A tyrosine at the very end of the chain marks one edge of the binding site on this target, a SUKH superfamily protein from Bacillales. The site takes in the helix leading up to that tyrosine and several loops bearing acidic and aromatic side chains.

Target sequence: MKLWEEELDEYYQGEIDLQSLENLQKELKVELPNFYIQLLKKRNGFYLKKKYYPTNTPNSWANNSVHVDFLYGIGEAPGLLDNLYLRKEWGIRSKKLLIISADAPMFICLDYRRKKNPSVIFIDVEQNQEIQLAKDFEEFVEGLVDYIEEEQLNLDDAELSVQEIIEYY

The starting design is a 67-residue minibinder, two helices joined by a loop: MTAERRARLQDLIARGRAVLAEMERDRRRDKRKGRSTRAKTQLMRYLLELIRVLERALAVIERELAQ

Computed backbone of the complex, before any changes:
Amino acid sequence: MKLWEEELDEYYQGEIDLQSLENLQKELKVELPNFYIQLLKKRNGFYLKKKYYPTNTPNSWANNSVHVDFLYGIGEAPGLLDNLYLRKEWGIRSKKLLIISADAPMFICLDYRRKKNPSVIFIDVEQNQEIQLAKDFEEFVEGLVDYIEEEQLNLDDAELSVQEIIEYY
Amino acid sequence: MTAERRARLQDLIARGRAVLAEMERDRRRDKRKGRSTRAKTQLMRYLLELIRVLERALAVIERELAQ
């Protein structure tokens, strides 16, 4: 399965070049992981086909996973430079947390607070929760899955719930 | 009847997916404006999981009708 959705280009920022990479890293004061740079050379910002990361810690997404919809590319609106806006808007005070995916108030970040090769964390700023997902970006990408079985739902409850949602939305 | 059940499931799935598409459009608008997407995203995930339950039930019924 390819990592990204080819048909959806909302997060695509056009091909990267050396100048834009250097400008971004200087502005945000980080060095992006090489694995991330290599992915962005293939597609600069994308929706993910594999949208879930397993966790053992219950969170606002689920008891056993977090949701990761897309990865930012080099650029802005939408792109990695949106960190300047998002950190301020959502009260993320450390410049050593680089948001790589956003579903406010929940974020996926590269965590440079402890080391130059950052770990990957989930944060929920409203619940004051942090979960480390992976030791580095490559492990994070390799750990994404396209499906996680959640709570068992019976058919009658599912029919009723779908009907209720249809009626109220 | 099984045929009636199949038709009901097909209808709910189609209507559910139409609502999901509308929710996605609204969610994308909120994301563009930097607004919270928590409630809408959770509802969309819940609806998708419910639809998958219906799709699995429909597959069972269609297999039974083929026999």
């Amino acid at each position: 399965m390819k990592l990204w959705e080819e048909e959806l280009d909302e997060y695509y920022q056009g091909e990267i070049d050396l100048q834009s990479l250097e400008n971004l890293q200087k502005e945000l004061k980080v060095e992006l992981p090489n694995f991330y740079i290599q992915l962005l050379k293939k597609r600069n910002g994308f929706y993910l086909k594999k949208k879930y990361y397993p966790t053992n810690t219950p969170n606002s997404w689920a008891n056993n996973s977090v949701h990761v919809d897309f990865l930012y590319g080099i650029g802005e609106a939408p792109g990695l430079l949106d960190n300047l806006y998002l950190r301020k808007e959502w009260g993320i005070r450390s410049k050593k947390l680089l948001i790589i995916s956003a579903d406010a108030p929940m974020f996926i970040c590269l965590d440079y607070r402890r080391k130059k090769n950052p770990s990957v964390i989930f944060i929920d700023v409203e619940q004051n929760q942090e979960i480390q997902l992976a030791k580095d970006f490559e492990e994070f990408v390799e750990g994404l899955v396209d499906y996680i079985e959640e709570e068992q739902l019976n058919l009658d409850d599912a029919e009723l719930s779908v009907q209720e949602i249809i009626e109220y939305y | 009847m099984t045929a009636e059940r199949r038709a009901r499931l097909q209808d709910l799935i189609a209507r559910g997916r139409a609502v999901l598409a509308e929710m996605e459009r609204d969610r994308r608008r909120d994301k563009r404006k930097g607004r919270s997407t928590r409630a809408k995203t959770q509802l969309m995930r819940y609806l998708l999981e419910l639809i998958r339950v219906l799709e699995r039930a429909l597959a069972v019924i269609e297999r039974e009708l083929a026999q």

All structures and outcomes here are computed, so experiments might tell a different story. Each mutant is built on the working design, the best one so far, and compared with it. Mutated residues belong to the binder, and the partners they touch belong to the target.

Arg45, in the second helix, lies against the target's Tyr52 and Trp61 and forms a salt bridge with Glu150. Is the target expected to be bound less tightly after Arg45Lys?

Prediction: Yes, less tightly. No reliable pose emerges, which suggests that positive charge alone cannot reproduce what arginine does here.

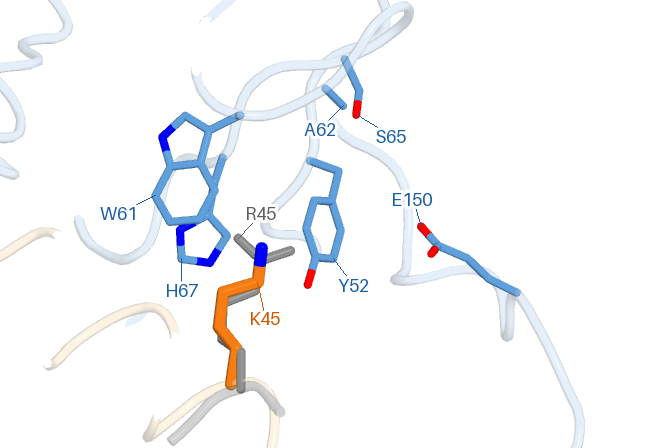
Arg45Lys, with the old side chain in gray, the new one in orange, and target residues including Tyr52, Trp61 and Glu150 in blue. Throughout, dashed lines are the polar contacts of just the one model drawn; the discussion ignores those that don't recur across predictions.

Arg27, in the first helix, forms salt bridges with Asp69 and Asp103. Would Arg27His make the binder better?

Prediction: Probably not; it looks unchanged, and arginine stays. Histidine hydrogen-bonds to Asp103, perhaps making up for the lost charge pairing.

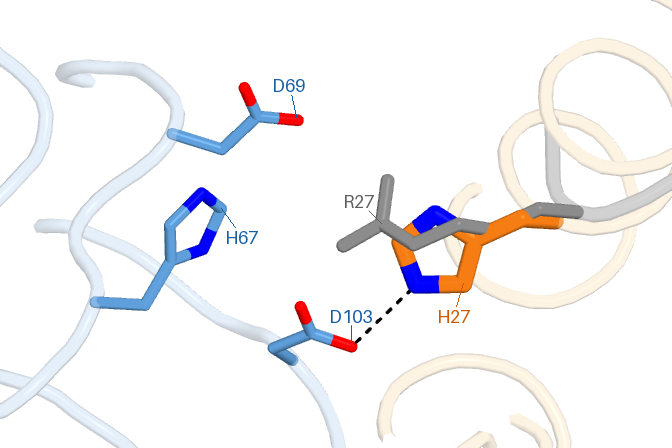
Arg27His beside the target's His67, Asp69 and Asp103.

Leu47, in the second helix, rests on Val162 and Ile165. Could you check whether Leu47Trp gives the target a stronger predicted partner?

Prediction: No, a far weaker one, with no dependable placement on the target. The bulky indole probably cannot fit where leucine meets the target's helix.

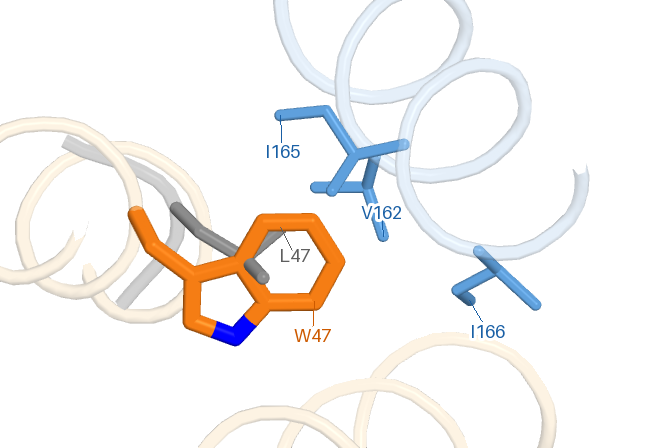
Leu47Trp with the target's Val162, Ile165 and Ile166.

Neighbouring Tyr46 hydrogen-bonds to Ser161 and leans on Ile165. Will the modelled hold on the target loosen after Tyr46Asn?

Prediction: Yes, it loosens, and the pose becomes uncertain. Asparagine can hydrogen-bond, but likely lacks the reach and packing surface of the ring.

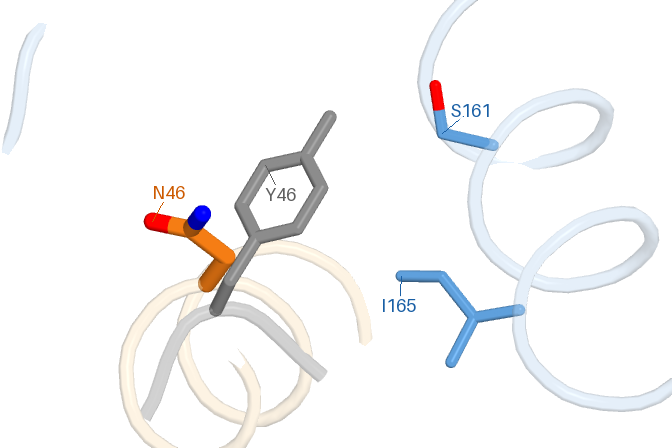
Tyr46Asn with the target's Ser161 and Ile165.

Leu12, in the first helix, touches Glu159, Val162 and Gln163. Would Leu12Tyr improve the binder?

Prediction: Probably not; it looks about the same, so leucine remains. Tyrosine keeps Glu159 and Gln163 but loses Val162, suggesting some latitude in shape here.

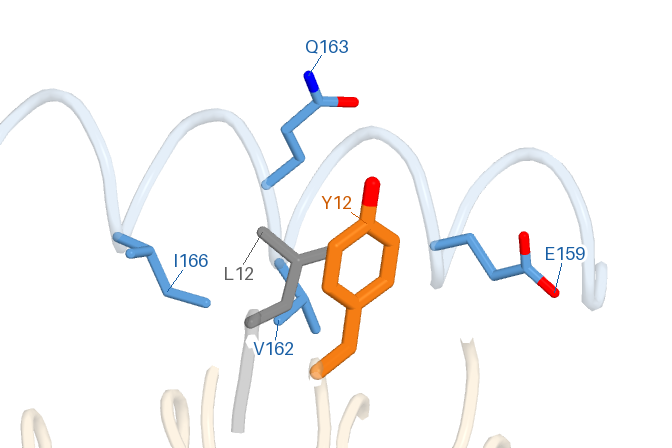
Leu12Tyr near the target's Glu159, Val162 and Gln163.

Ser36, in the loop, only grazes Trp90, Ala104 and Pro105, while Arg45 meets Tyr52, Trp61 and Glu150. Does Ser36Arg/Arg45Asn give the target a stronger predicted partner?

Prediction: Yes, a stronger partner, which becomes the working design. Arg36 forms a salt bridge with Glu126, and Asn45 hydrogen-bonds to His67. The binder's Lys31 and Thr41 add hydrogen bonds to the Ala102 backbone and Asp103, respectively. Closer engagement of the acidic loops may explain the gain, though neither mutation can be credited alone.

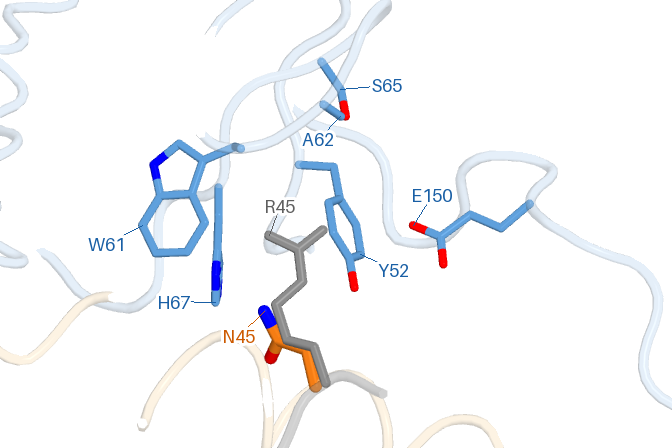
Arg45Asn among the target's Tyr52, Trp61, His67 and Glu150.

Leu54, in the second helix, sits against Ala158, Glu159 and Val162. Should we expect looser binding after Leu54Lys?

Prediction: Yes, far looser, and no convincing pose is found. Despite the nearby glutamate, putting a charge into this largely nonpolar contact is probably costly.

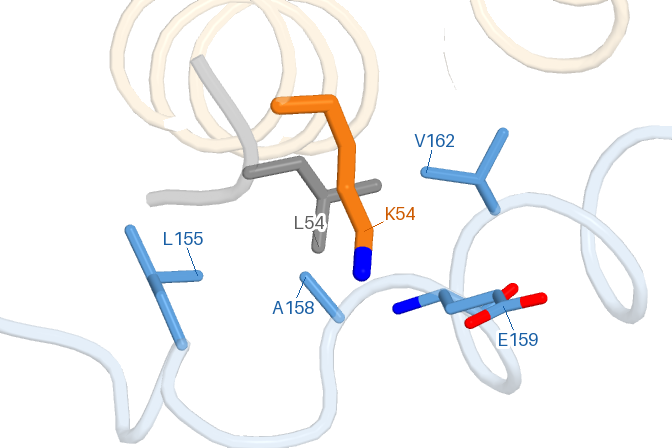
Leu54Lys with the target's Ala158, Glu159 and Val162.

Leu9, early in the first helix, touches Glu159. Would Leu9Ala make the binder better?

Prediction: Probably not; it looks unchanged and is set aside. Alanine makes no lasting contact. The binder's Tyr46 gains a hydrogen bond to Ser161, while its Arg5 loses a salt bridge to Glu159 and its Val53 leaves Leu155. Leu9 seems dispensable.

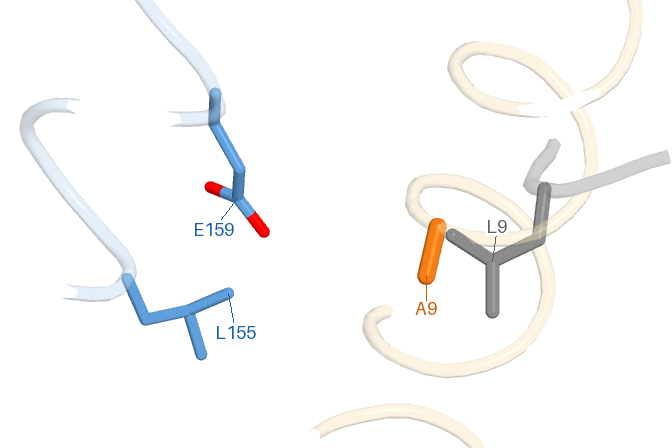
Leu9Ala near the target's Leu155 and Glu159.

Glu49, in the second helix, lies close to the similarly charged Glu150. Could you check whether Glu49Gln yields a stronger predicted partner?

Prediction: No, an equivalent one, so glutamate stays. Glutamine only brushes Glu150, and the repulsion it removes may have been mild.

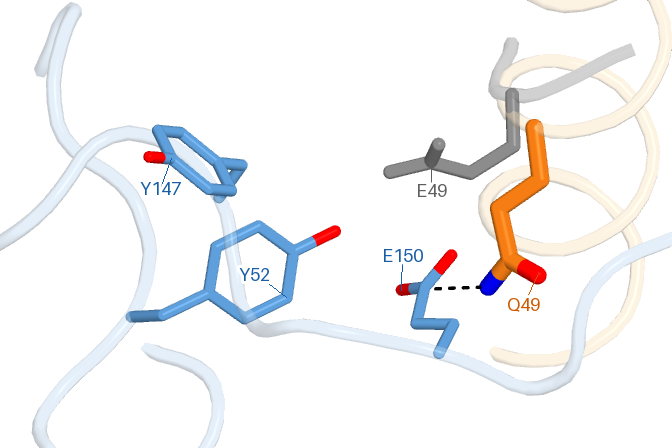
Glu49Gln with the target's Tyr52, Tyr147 and Glu150.

In the first helix, Arg15 touches Ile166 and Glu22 touches Tyr169. In the second, Thr41 meets Trp61 and Asp103, and Leu54 covers Ala158, Glu159 and Val162. Will computed binding weaken after Arg15Leu/Glu22Met/Thr41Arg/Leu54Val?

Prediction: Yes, greatly, leaving no trustworthy pose. Shortening Leu54 or crowding position 41 could be responsible, but the effects cannot be separated.

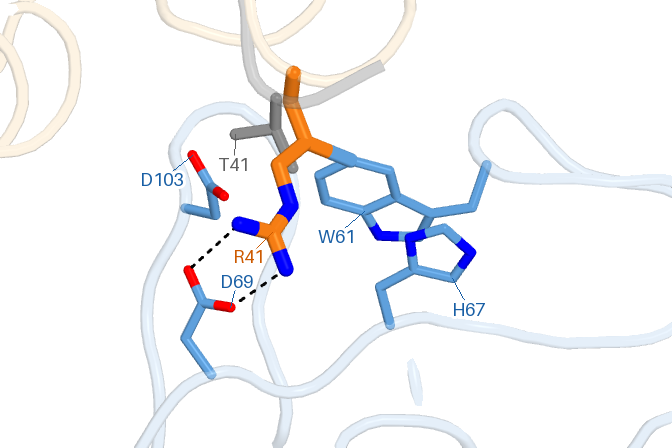
Thr41Arg among the target's Trp61, His67, Asp69 and Asp103.

Would Leu54Ala, which trims the side chain lying on Ala158, Glu159 and Val162, make the binder better?

Prediction: Probably not; it looks worse. Alanine merely skims Leu155. Since no charge is introduced, leucine's nonpolar bulk itself appears to matter.

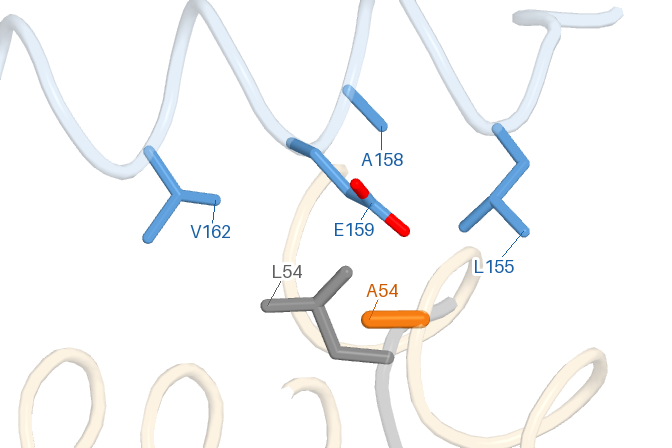
Leu54Ala with the target's Leu155, Ala158, Glu159 and Val162.

Leu50 contacts Leu153, Ala158, Ser161 and Val162, a turn from where Leu54 meets the same target helix. Does Leu50Phe/Leu54Asn offer a stronger predicted partner?

Prediction: No, a weaker one. Phe50 reaches Leu153, Leu155, Ser161 and Ile165, but Asn54 hardly meets Val162. The binder's Arg52 gains a salt bridge to the target's Glu5, while binder residues Arg5, Arg15 and Tyr46 lose contacts. Losing Leu54 may be enough to explain the decline, leaving phenylalanine's effect unknown.

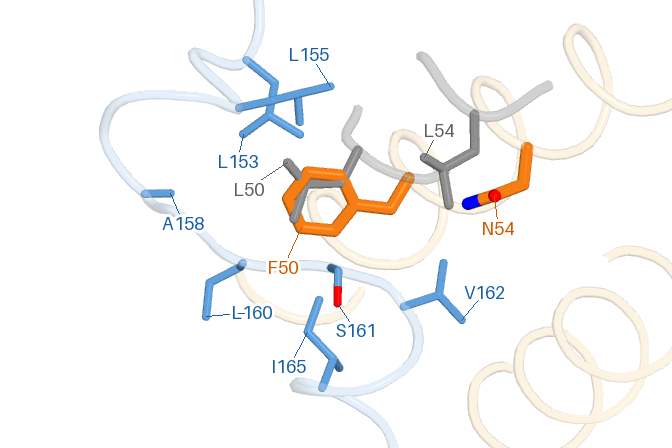
Leu50Phe/Leu54Asn with target residues including Leu153, Leu155, Val162 and Ile165.

The binder's Arg52, in the second helix, scarcely reaches Asp146. Is the target expected to be bound less tightly after Arg52Pro?

Prediction: No, more tightly, and the mutation is kept. Proline has no steady target contact, though the binder's Tyr46 now packs against Ser161 and hydrogen-bonds to it. Proline usually disrupts helices and might shift this one, but the contacts do not clearly explain the gain.

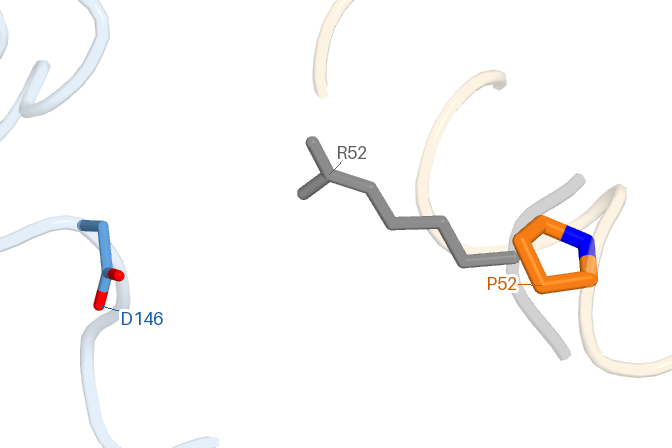
Arg52Pro near the target's Asp146.

Met23, in the first helix, rests on the terminal Tyr169. Would Met23Ile make the binder better?

Prediction: Probably, yes, and it joins the working design. Isoleucine still meets Tyr169. The binder's Asn45 gains a hydrogen bond to the target's Lys51, while binder residues Glu24 and Tyr46 lose hydrogen bonds and Val53 leaves Leu153. A less flexible side chain may suit the ring, although the contacts leave the reason open.

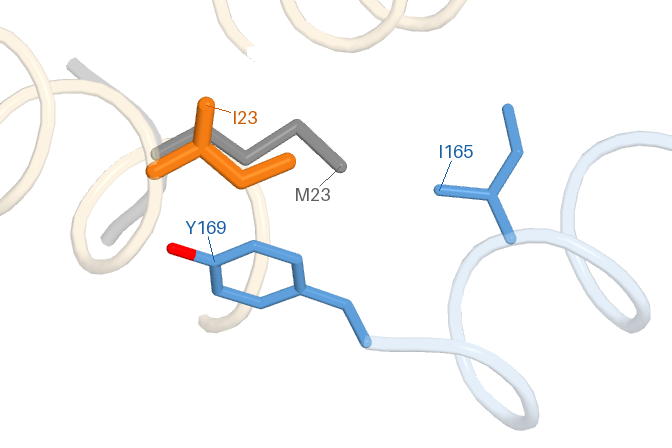
Met23Ile with the target's Ile165 and Tyr169.

In and around the loop, Arg28 touches the target's Glu10, the Gly34 backbone hydrogen-bonds to Trp90, Arg36 meets Trp90 and Glu126, and Leu43 lies on Ile165. Could you check whether Arg28Lys/Gly34Ser/Arg36Tyr/Leu43Phe makes a stronger predicted partner?

Prediction: No, a much weaker one, without a settled pose. A lost salt bridge, a less pliable loop or crowding by phenylalanine could each contribute.

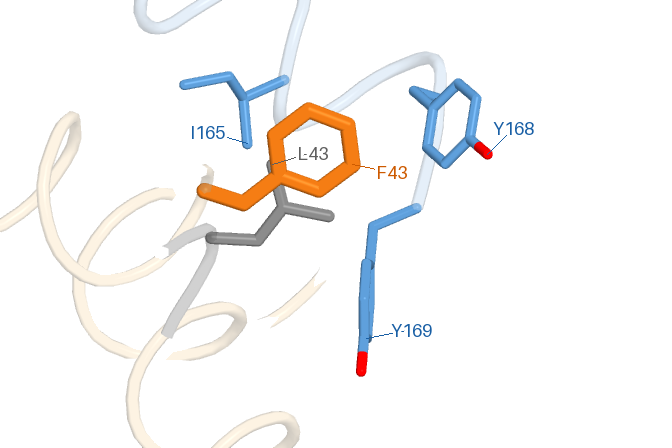
Leu43Phe beside the target's Ile165, Tyr168 and Tyr169.

In the first helix, Val19 touches Ile166 and Tyr169, and Lys31 meets Phe70 and the Ala102 backbone. In the second, Thr41 contacts Trp61 and Asp103, and Leu50 covers Ala158, Ser161 and Val162. Will modelled binding loosen after Val19Thr/Lys31Gln/Thr41Ser/Leu50Ala?

Prediction: No, it tightens, and all four are carried forward. Thr19 keeps valine's partners, while Gln31 hydrogen-bonds to Asp69 and Asp103 and lies against Phe70. Ser41 retains only Trp61, Ala50 only Ala158, and the binder's Arg5 and Arg8 lose their salt bridges. Glutamine's hydrogen bonds may outweigh these losses, but no mutant isolates them.

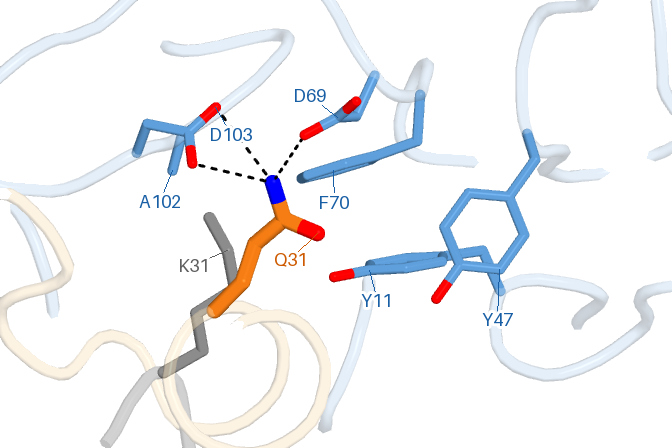
Lys31Gln among target residues including Asp69, Phe70, Ala102 and Asp103.

In the first helix, Arg15 touches Ile166 and Lys33 grazes Tyr85. In the second, Glu49 lies on Leu153 near Glu150, and Ala50 meets Ala158. Would Arg15Gln/Lys33Ala/Glu49Asp/Ala50Leu improve the binder?

Prediction: Probably not; it looks worse. Gln15 and Ala33 keep similar contacts, and Leu50 regains Ser161 and Val162. The binder's Gln31 and Met44 also pick up the target's Tyr11 and His67, respectively. However, Asp49 loses Leu153 while staying near Glu150. That loss, or the removal of positive charges facing an acidic target, may outweigh the added contacts.

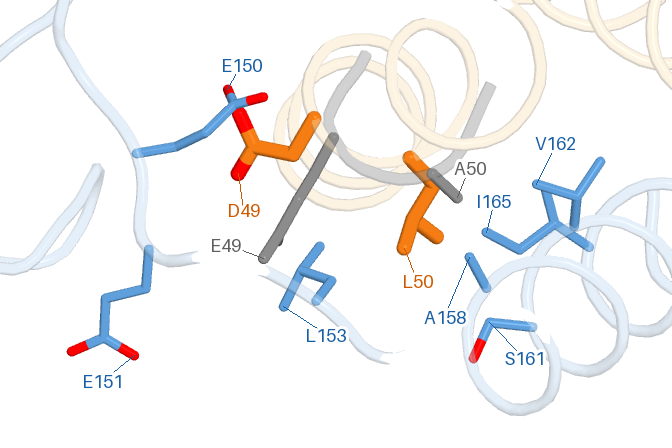
Glu49Asp/Ala50Leu with target residues including Glu150, Leu153, Ala158 and Val162.

The best design overall carries Val19Thr/Met23Ile/Lys31Gln/Ser36Arg/Thr41Ser/Arg45Asn/Leu50Ala/Arg52Pro and is predicted to be far better than the start, with a confidently modelled interface: MTAERRARLQDLIARGRATLAEIERDRRRDQRKGRRTRAKSQLMNYLLEAIPVLERALAVIERELAQ

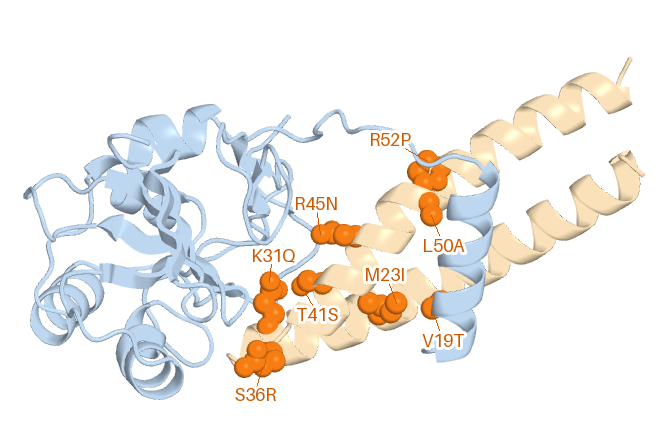
The final complex, with the target in pale blue, the binder in pale orange, and side chains that differ from the start as orange spheres.

What does this target want from a binder? Along its terminal helix, from Leu155 to Tyr169, the predictions favor well-fitted, largely nonpolar packing: leucine at binder positions 47 and 54, tyrosine at 46, and isoleucine at 23. Positions 9 and 12 are more forgiving, and proline at 52 is favored for unclear reasons.

At the acidic loops, the predictions favor positive or hydrogen-bonding side chains. The binder's Arg27 and Gln31 face Asp69 and Asp103, and its Arg36 and Arg38 face Glu126. Gln31 and Arg36, like Thr19, Ser41, Asn45 and Ala50, are supported only in combination with other mutations.

The predictions argue against tryptophan at 47, a charged or smaller residue at 54, asparagine at 46 and lysine at 45. They also caution against judging by contacts alone, since a mutant can gain some and still fare worse.